Notebook: single substitutions in a minibinder for an HTH LytTR-type domain

The target is an HTH LytTR-type domain-containing protein from Bacteroidota; the sequence used may be one domain of it.

Target sequence: MKPVETGDQPVEYIFAGGMSFRYLNMLLNEELTIMRRKDTGSGEIPDAGKRILVRKGREFMVIRYEDVAYFFIENGVSYLIDAKSHCKYIMAQPLRNIELTVNSKYFFRVTKKYLVNINAVVKFRPMKKGKLEVQLSPDPKEAVVISQLKAGTFKRWLMEN

Starting binder, 70 residues: DEEDEEDEGPGGYNSAEYRGLSPAQKTRTDLLYFDTSLYLYAALAPPDSPGARLARELIPIVEEELKKYQ

Co-folded model of the target and the binder:
Amino acid sequence: MKPVETGDQPVEYIFAGGMSFRYLNMLLNEELTIMRRKDTGSGEIPDAGKRILVRKGREFMVIRYEDVAYFFIENGVSYLIDAKSHCKYIMAQPLRNIELTVNSKYFFRVTKKYLVNINAVVKFRPMKKGKLEVQLSPDPKEAVVISQLKAGTFKRWLMEN
Amino acid sequence: DEEDEEDEGPGGYNSAEYRGLSPAQKTRTDLLYFDTSLYLYAALAPPDSPGARLARELIPIVEEELKKYQ
Repeated sequence: MKPVETGDQPVEYIFAGGMSFRYLNMLLNEELTIMRRKDTGSGEIPDAGKRILVRKGREFMVIRYEDVAYFFIENGVSYLIDAKSHCKYIMAQPLRNIELTVNSKYFFRVTKKYLVNINAVVKFRPMKKGKLEVQLSPDPKEAVVISQLKAGTFKRWLMEN
Repeated sequence: DEEDEEDEGPGGYNSAEYRGLSPAQKTRTDLLYFDTSLYLYAALAPPDSPGARLARELIPIVEEELKKYQ
């Protein structure tokens, strides 16, 4: 792996064969998606038993989807928060891909940065202009405010699941 | 409305958030994702495969480079 200085741009790493780092990372993540789909099995099984392989240092852990409090974006990186340990783990995929994978009965995209397990919702309160402030457990580093456009759908989601 | 934006670009990125990062933050994000993806690939791929071996070789190199962005 060889860095190529590009001035004001992020450093571009070039591998043997001339492939850029970003292209190689894209291919790697596509292969990981395929591998995860094979391990997940059929879509007929409820998400309660499905698991995520995550990394803790040089060790791996298996986290059940039901034990995730929420997924969120911080500085462009997707993470999950474990509901029991409150530990944060990197998810090597965009939040949109995670959203398409999870069961919408149990997870709701409350903002563009937060995908939340129903069990992590503590309470919500109305704000101006039809918005909702949501309290999550564990507490996130920033306020989580649901837009007017999503407020009705969020309330229905809570009531029906 | 920000909620109508789609994540764009190659897979593995939150594209809207990434575009707002500084060049150094973008490089750090690139390295973090690659390091994590290499670890997961090495764990899920057949252990004797060329890809798994390459991933294990790249991990220490990527992690050393990451130190520059802490």

Structures and outcomes here are all computed: binding is judged from modelled complexes and how sound their interfaces look, and nothing has been measured.

Trial 1 is the substitution A16E, in the loop that precedes the binder's first helix. A16 has no steady contact with the target. A16E in the binder is predicted to leave binding to the target as is, so the working design stays unchanged. The new E16 lies against the target's K112 and forms a salt bridge with it, but two other salt bridges disappear, from the binder's E17 to K113 and from its E63 to R55. The likely reading is that one charge pair is gained at the expense of others.

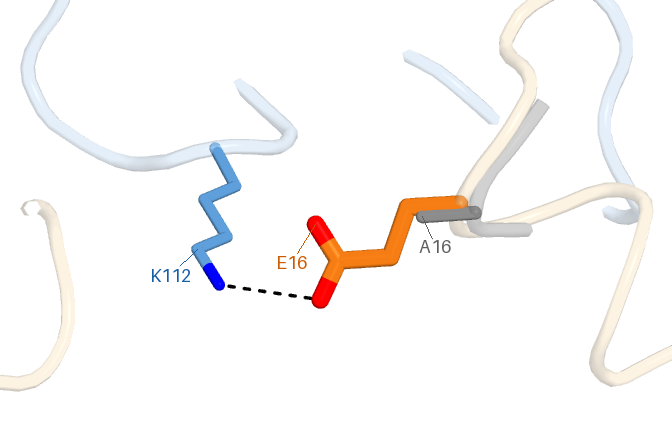
Close-up of A16E beside the target's K112, with the old side chain in gray, the new one in orange and the target in blue. Dashes in these pictures mark polar contacts in a single prediction; a bond that most other predictions lack is treated as absent in the text.

Trial 2 is F34K, in the first helix. F34 sits among the target's F15, F21, L24, N25 and L28. Should F34K be made, recognition of the target is predicted to continue unaltered, and the working design is kept. K34 still lies along F15 and F21 but leaves L24, N25 and L28, and small contacts from the binder's P23, K26 and T27 go too. An apolar side chain would seem the better match here, so the contacts don't explain why so little changes; perhaps the carbon chain of lysine covers part of the same surface.

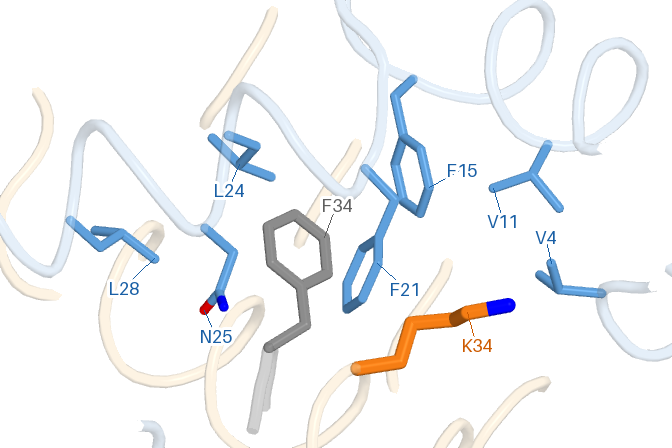
Close-up of F34K with the target's V4, V11, F15, F21, L24, N25 and L28.

Trial 3 is D35H, also in the first helix, where D35 holds a salt bridge with the target's R55. Looking at D35H, the predicted binding verdict is neutral, and the working design stands. H35 keeps a hydrogen bond to R55 in place of the salt bridge, while the binder's E63 loses its own salt bridge with the same arginine. Histidine is polar enough to stay paired with R55, which may be why the loss of a negative charge costs nothing visible.

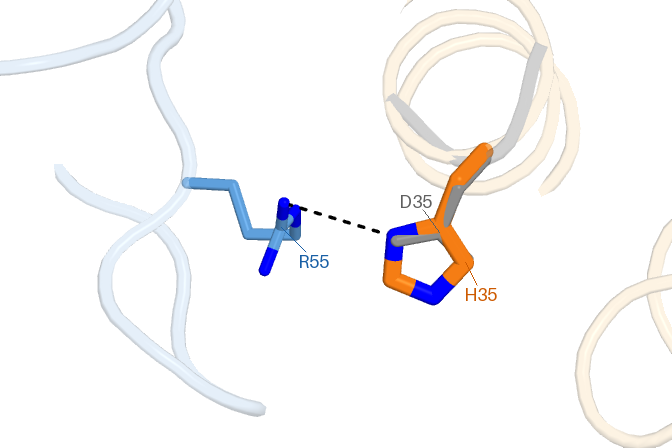
Close-up of D35H with the target's R55.

Trial 4 is L40V, further along the first helix. L40 packs against the target's L32, L53 and F60. With L40V, the binder is expected to bind just as tightly, and the working design does not change. V40 reaches only L32, and the binder's S37 drops its hydrogen bond to N29. Valine is shorter, which fits the lost contacts; it also stays apolar, which may be why the loss does not show in the outcome.

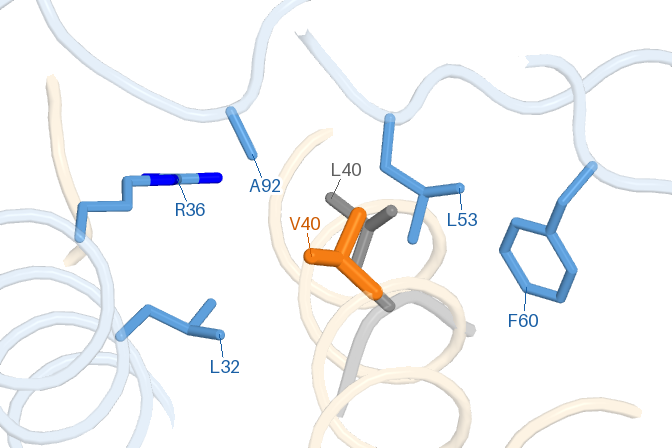
Close-up of L40V with the target's L32, R36, L53, F60 and A92.

Trial 5 is E17D, in the loop before the first helix. E17 lies against the target's I73 and forms a salt bridge with K113. E17D in the binder is predicted to strengthen binding to the target, and it is carried into the working design. D17 keeps both of those contacts and adds G76, which it touches and whose backbone it hydrogen-bonds. The shorter acid probably suits this close spot better while keeping its charge near the lysine.

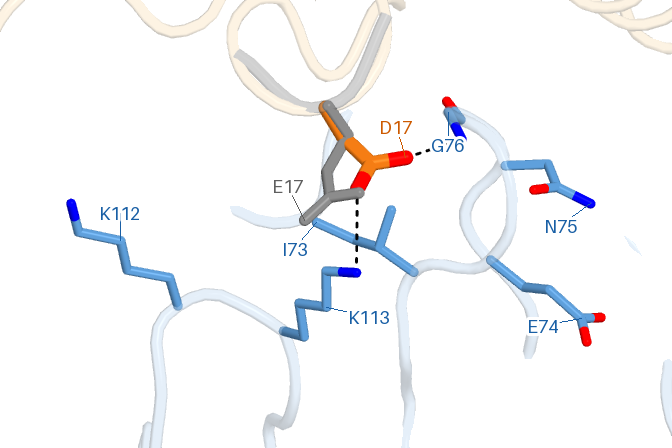
Close-up of E17D with the target's I73, E74, N75, G76, K112 and K113.

Trial 6 is Y39D, in the first helix. Y39 packs on the target's R55 and F60. Should Y39D be made, recognition of the target is predicted to continue unaltered, so the working design keeps Y39. D39 remains against R55 and F60 and gains salt bridges with R55 and R58; the binder's E63 also pairs with R58. The new charge pairs probably offset the aromatic surface given up.

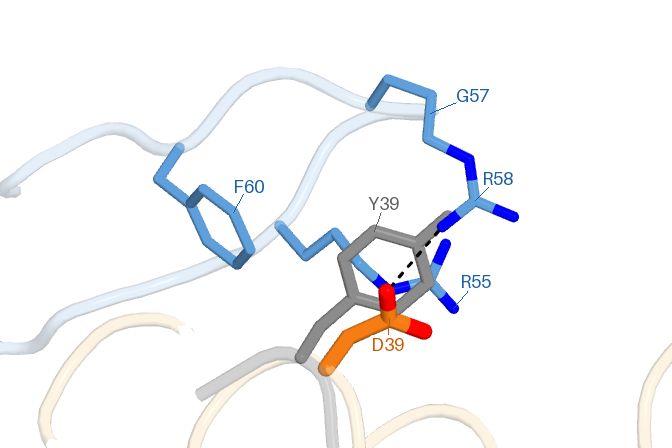
Close-up of Y39D with the target's R55, G57, R58 and F60.

Trial 7 is Y69A, near the end of the second helix, where Y69 has no steady contact with the target. Looking at Y69A, the predicted verdict is neutral, and the working design is kept. A69 touches nothing steadily either. Two polar contacts to the target's R58 appear elsewhere, from the binder's Y39 and E63, without altering the result. A side chain outside the interface has little to lose when it is trimmed.

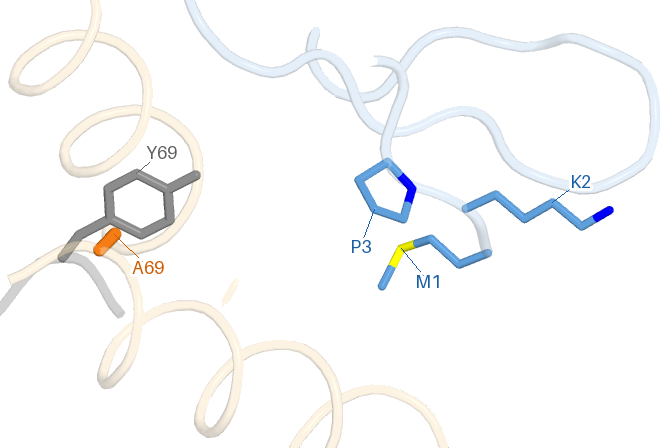
Close-up of Y69A with the target's M1, K2 and P3.

Trial 8 is L21Y, in the loop just ahead of the first helix. L21 packs on the target's N75. With L21Y, the binder is expected to bind just as tightly, and the working design stays as it was. Y21 rests on N75 as well. Elsewhere E63 pairs with R58 and Y69 bonds to the target's Y13, but D17 loses its contact with G76. These gains and losses may simply cancel.

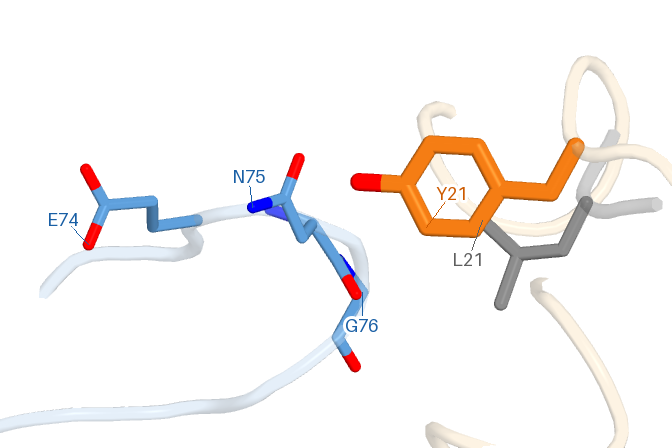
Close-up of L21Y with the target's E74, N75 and G76.

Trial 9 is E8W, in the binder's long leading loop. E8 makes no steady contact with the target. E8W in the binder is predicted to strengthen binding to the target by a large margin, and it joins the working design. W8 packs on the target's R96, and the modelled binding position shifts: the binder's Y13 now meets M26 and P94 and L21 meets G76, while N14 gives up I73, G76 and S78. A broad aromatic ring can lie well against an arginine side chain, which may help, though the shift makes it hard to pin the gain on that one contact.

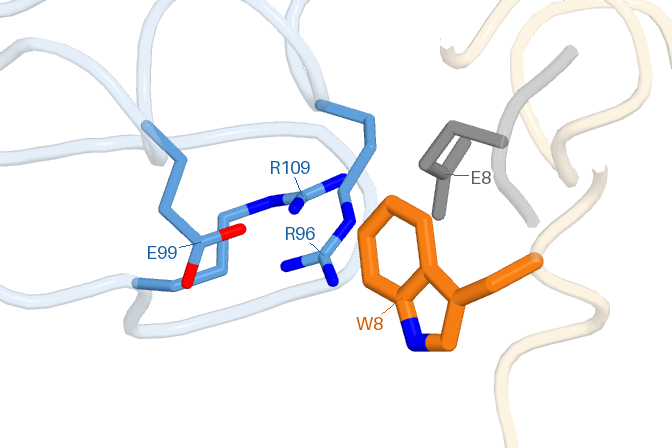
Close-up of E8W with the target's R96, E99 and R109.

Trial 10 is Y18E, in the loop before the first helix. Y18 packs on the target's R22. Should Y18E be made, recognition of the target is predicted to deteriorate, so Y18 is retained. E18 forms a salt bridge with R22, yet the binder's T29 loses its hydrogen bond to the backbone of G76 and Y39 its contact with R58. The charge pair apparently does not make up for the tyrosine's packing surface.

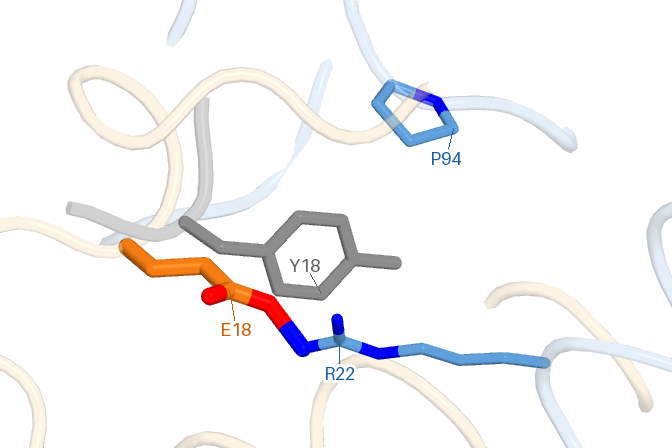
Close-up of Y18E with the target's R22 and P94.

Trial 11 is E3P, close to the start of the binder. The backbone of E3 hydrogen-bonds to the target's K112. Looking at E3P, the predicted verdict is strongly unfavorable, and the working design keeps E3. P3 has no steady contact with the target, the binder settles differently, and Y13 loses M26 and P94 while N14 regains I73, G76 and S78. The change removes an acid beside a lysine and also stiffens the backbone; either could contribute.

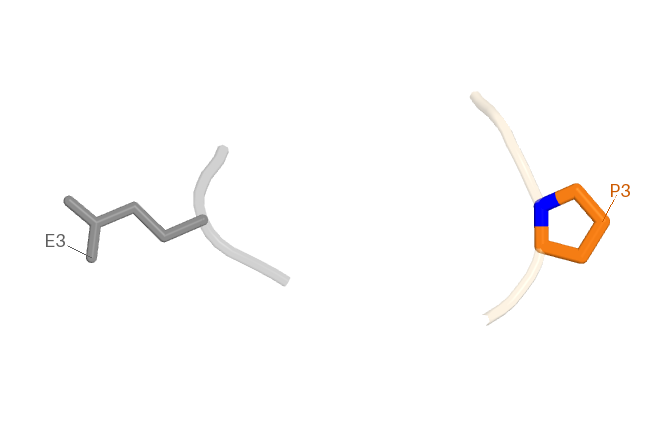
Close-up of E3P with the old binder laid onto the new pose; no target residue is close enough to be drawn.

Trial 12 is Y18W, returning to the tyrosine that packs on the target's R22. With Y18W, the binder is expected to bind less tightly, and the working design stays the same. W18 makes only slight contact with R22. The binder's D17 gains a salt bridge with K113 but leaves I73, and Y13 leaves M26. Tryptophan is aromatic too, so aromaticity alone is not enough; its larger size may prevent it from settling as tyrosine does.

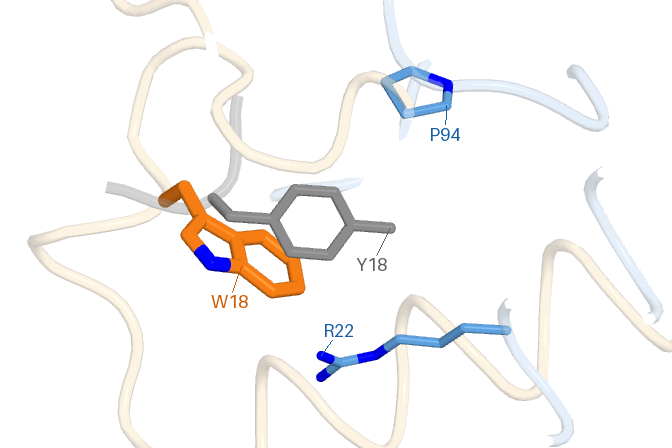
Close-up of Y18W with the target's R22 and P94.

Trial 13 is Y33E, in the first helix. Y33 is deeply engaged: it packs on the target's V77, S78, M91, A92, Q93 and P94, and hydrogen-bonds to both the side chain and the backbone of S78. Y33E in the binder is predicted to weaken binding to the target greatly, so Y33 stays. The binder is modelled in a different position altogether, where E33 lies against N25. A charged side chain is a poor replacement for an aromatic one on this largely apolar surface.

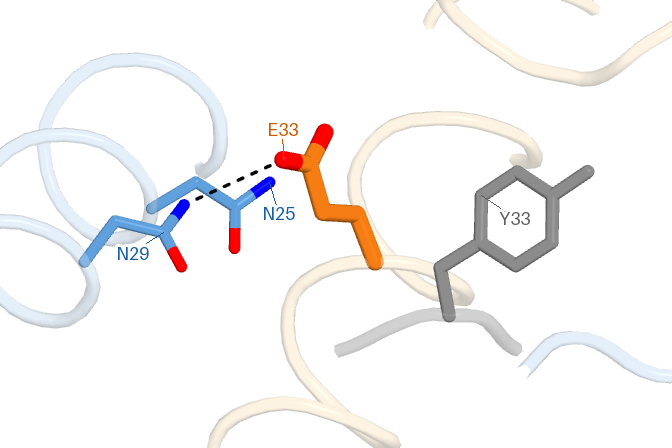
Close-up of Y33E, the old binder laid onto the new pose, with the target's N25 and N29.

Trial 14 is E3W, at the position whose backbone hydrogen-bonds to the target's K112. Should E3W be made, recognition of the target is predicted to deteriorate badly, and the working design remains as it was. W3 finds no steady contact, the position shifts, and the binder's Y13 loses R22, M26 and P94. Like proline before it, tryptophan removes the negative charge near K112, a plausible common cause.

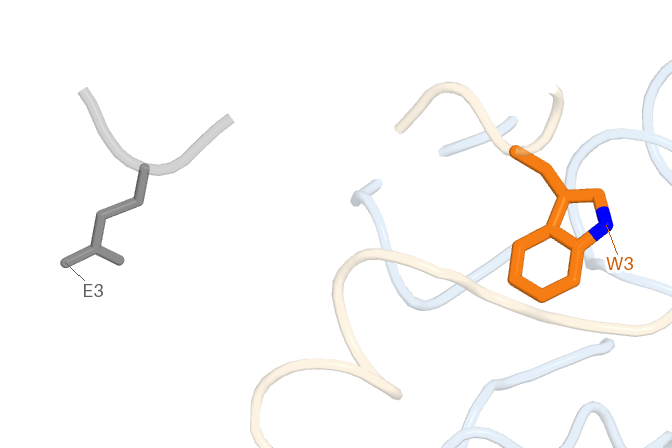
Close-up of E3W with the old binder laid onto the new pose; no target residue is close enough to be drawn.

Trial 15 is S37N, in the first helix. S37 hydrogen-bonds to the target's N25 and N29 and packs on L28. Looking at S37N, the predicted verdict is strongly unfavorable, and S37 is kept. N37 retains the bond to N25 and the contact with L28 and adds L32, but the bond to N29 is gone. The binder shifts, and Y13 again loses M26 and P94. Asparagine is polar like serine but larger, so crowding is the likelier problem.

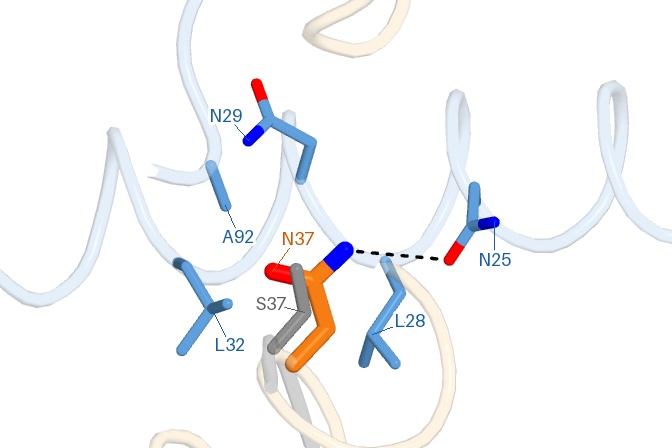
Close-up of S37N with the target's N25, L28, N29, L32 and A92.

Trial 16 is L40I, in the first helix. L40 now packs on the target's L32, L53, V54 and F60. With L40I, the binder is expected to bind more tightly, and I40 enters the working design. Yet I40 touches only L32; the binder's W8 leaves R96 and Y13 leaves M26 and P94, with just Y18 gaining P94. The contacts don't explain this improvement.

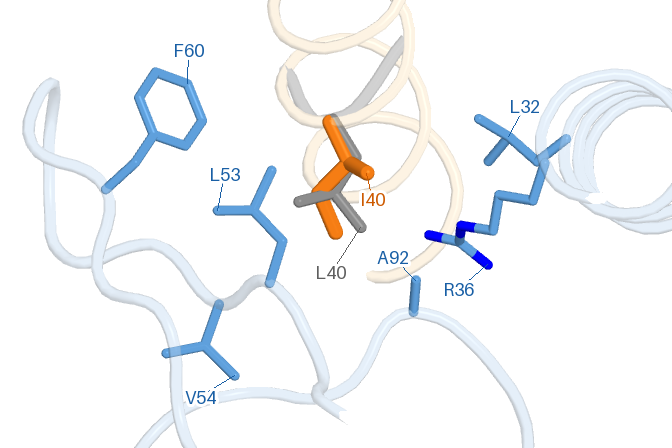
Close-up of L40I with the target's L32, R36, L53, V54, F60 and A92.

Trial 17 is D17E, which puts back the longer acid. In the working design D17 packs on the target's I73 and P94 and hydrogen-bonds to S78 and to the backbone of L95. D17E in the binder is predicted to weaken binding to the target severely, so D17 stays. The model no longer settles on a trustworthy placement, and no contacts can be read for E17. The charge is unchanged, which points to the extra length as the likely trouble.

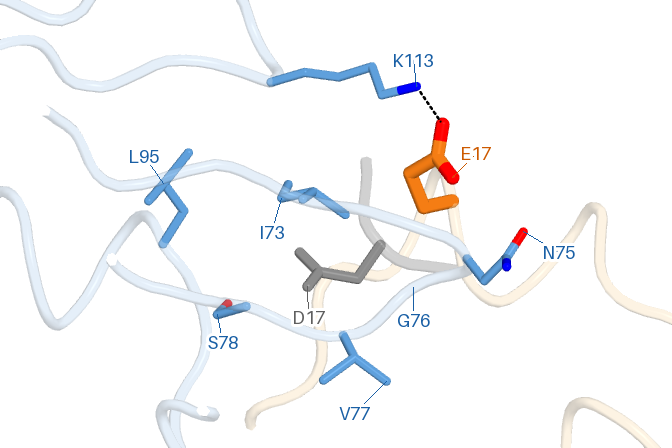
Close-up of D17E with the target's I73, N75, G76, V77, S78, L95 and K113.

Trial 18 is L38Y, in the first helix, where L38 packs on the target's L28. Should L38Y be made, recognition of the target is predicted to deteriorate sharply, and L38 is kept. Y38 actually touches more: F21, N25 and L28, with a hydrogen bond to the backbone of F21. But the binder shifts, A16 loses K112 and D17 loses I73. The bulkier side chain probably gains its own contacts by displacing others.

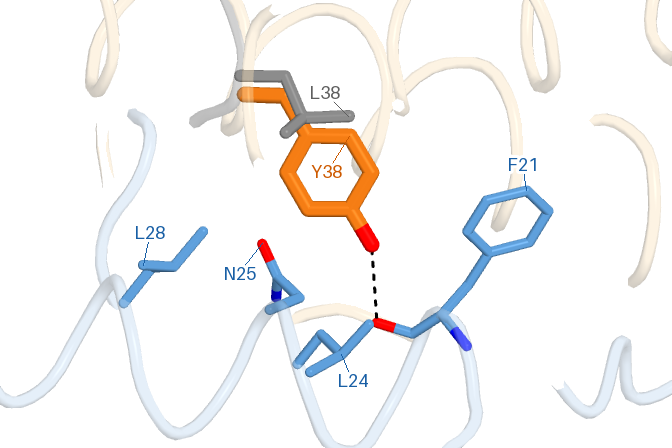
Close-up of L38Y with the target's F21, L24, N25 and L28.

Trial 19 is W8L, in the leading loop. In the working design W8 no longer has a steady contact with the target. Looking at W8L, the predicted verdict is strongly unfavorable, and W8 is retained. L8 only grazes R96, the binder moves, and D17 loses S78 and P94 while A16 loses K112. Since W8 has no steady contact to lose, the direct contacts don't explain the size of the drop.

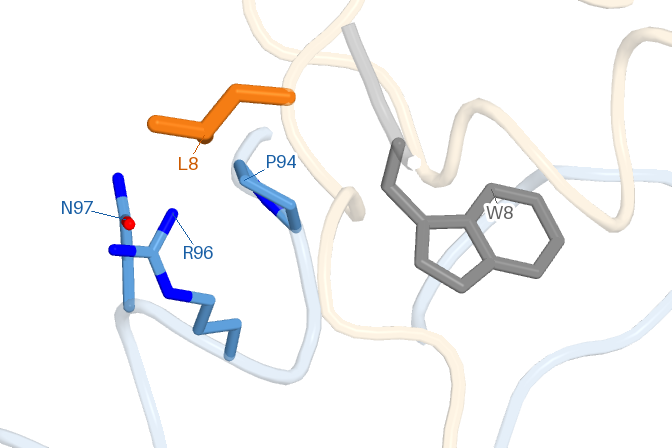
Close-up of W8L, the old binder laid onto the new pose, with the target's P94, R96 and N97.

The best design overall is the one from trial 16, which carries E8W, E17D and L40I. It is predicted to bind far better than the starting binder, with a confidently modelled interface.

Final binder: DEEDEEDWGPGGYNSADYRGLSPAQKTRTDLLYFDTSLYIYAALAPPDSPGARLARELIPIVEEELKKYQ

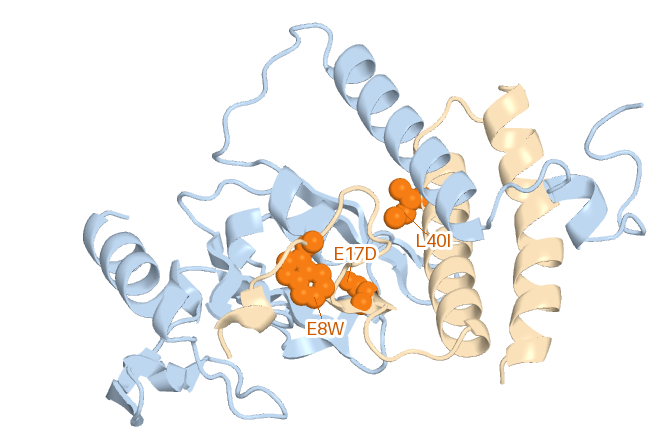
The whole final complex, target in pale blue and binder in pale orange, with the side chains that differ from the start as orange spheres.

What this target wants, as far as the predictions go, is a first binder helix set firmly against it and a preceding loop that fits closely. Binder position 33 favors a tyrosine, which covers the target's V77, M91, A92 and P94 and bonds to S78; a glutamate there is strongly disfavored. Position 37 favors a small polar residue, serine, between N25 and N29, and position 38 a leucine on L28; larger side chains at either are predicted to cost a great deal.

In the loop, position 17 favors a short acid: aspartate does better than glutamate in both directions tested, reaching I73, S78 and the backbone of L95. Position 18 favors tyrosine against R22, over both a charged replacement and a larger aromatic one. Position 3 is best left as glutamate near K112, since proline and tryptophan both fare far worse. Position 8 favors tryptophan over glutamate and leucine, though its contact with R96 is not steady, so the reason remains open.

Position 40 wants an apolar side chain facing L32. Isoleucine is preferred to leucine, while valine was level with it in an earlier working design, so shape seems to matter in a way the contacts don't reveal. Positions 16, 21, 34, 35, 39 and 69 tolerated the single changes tried, but all of those were tested before W8 was in place and might behave differently now. The main things to avoid are charge on the apolar patch under Y33, extra bulk along the helix at 37 and 38, and trusting a new salt bridge or a longer list of contacts to make up for a disturbed fit.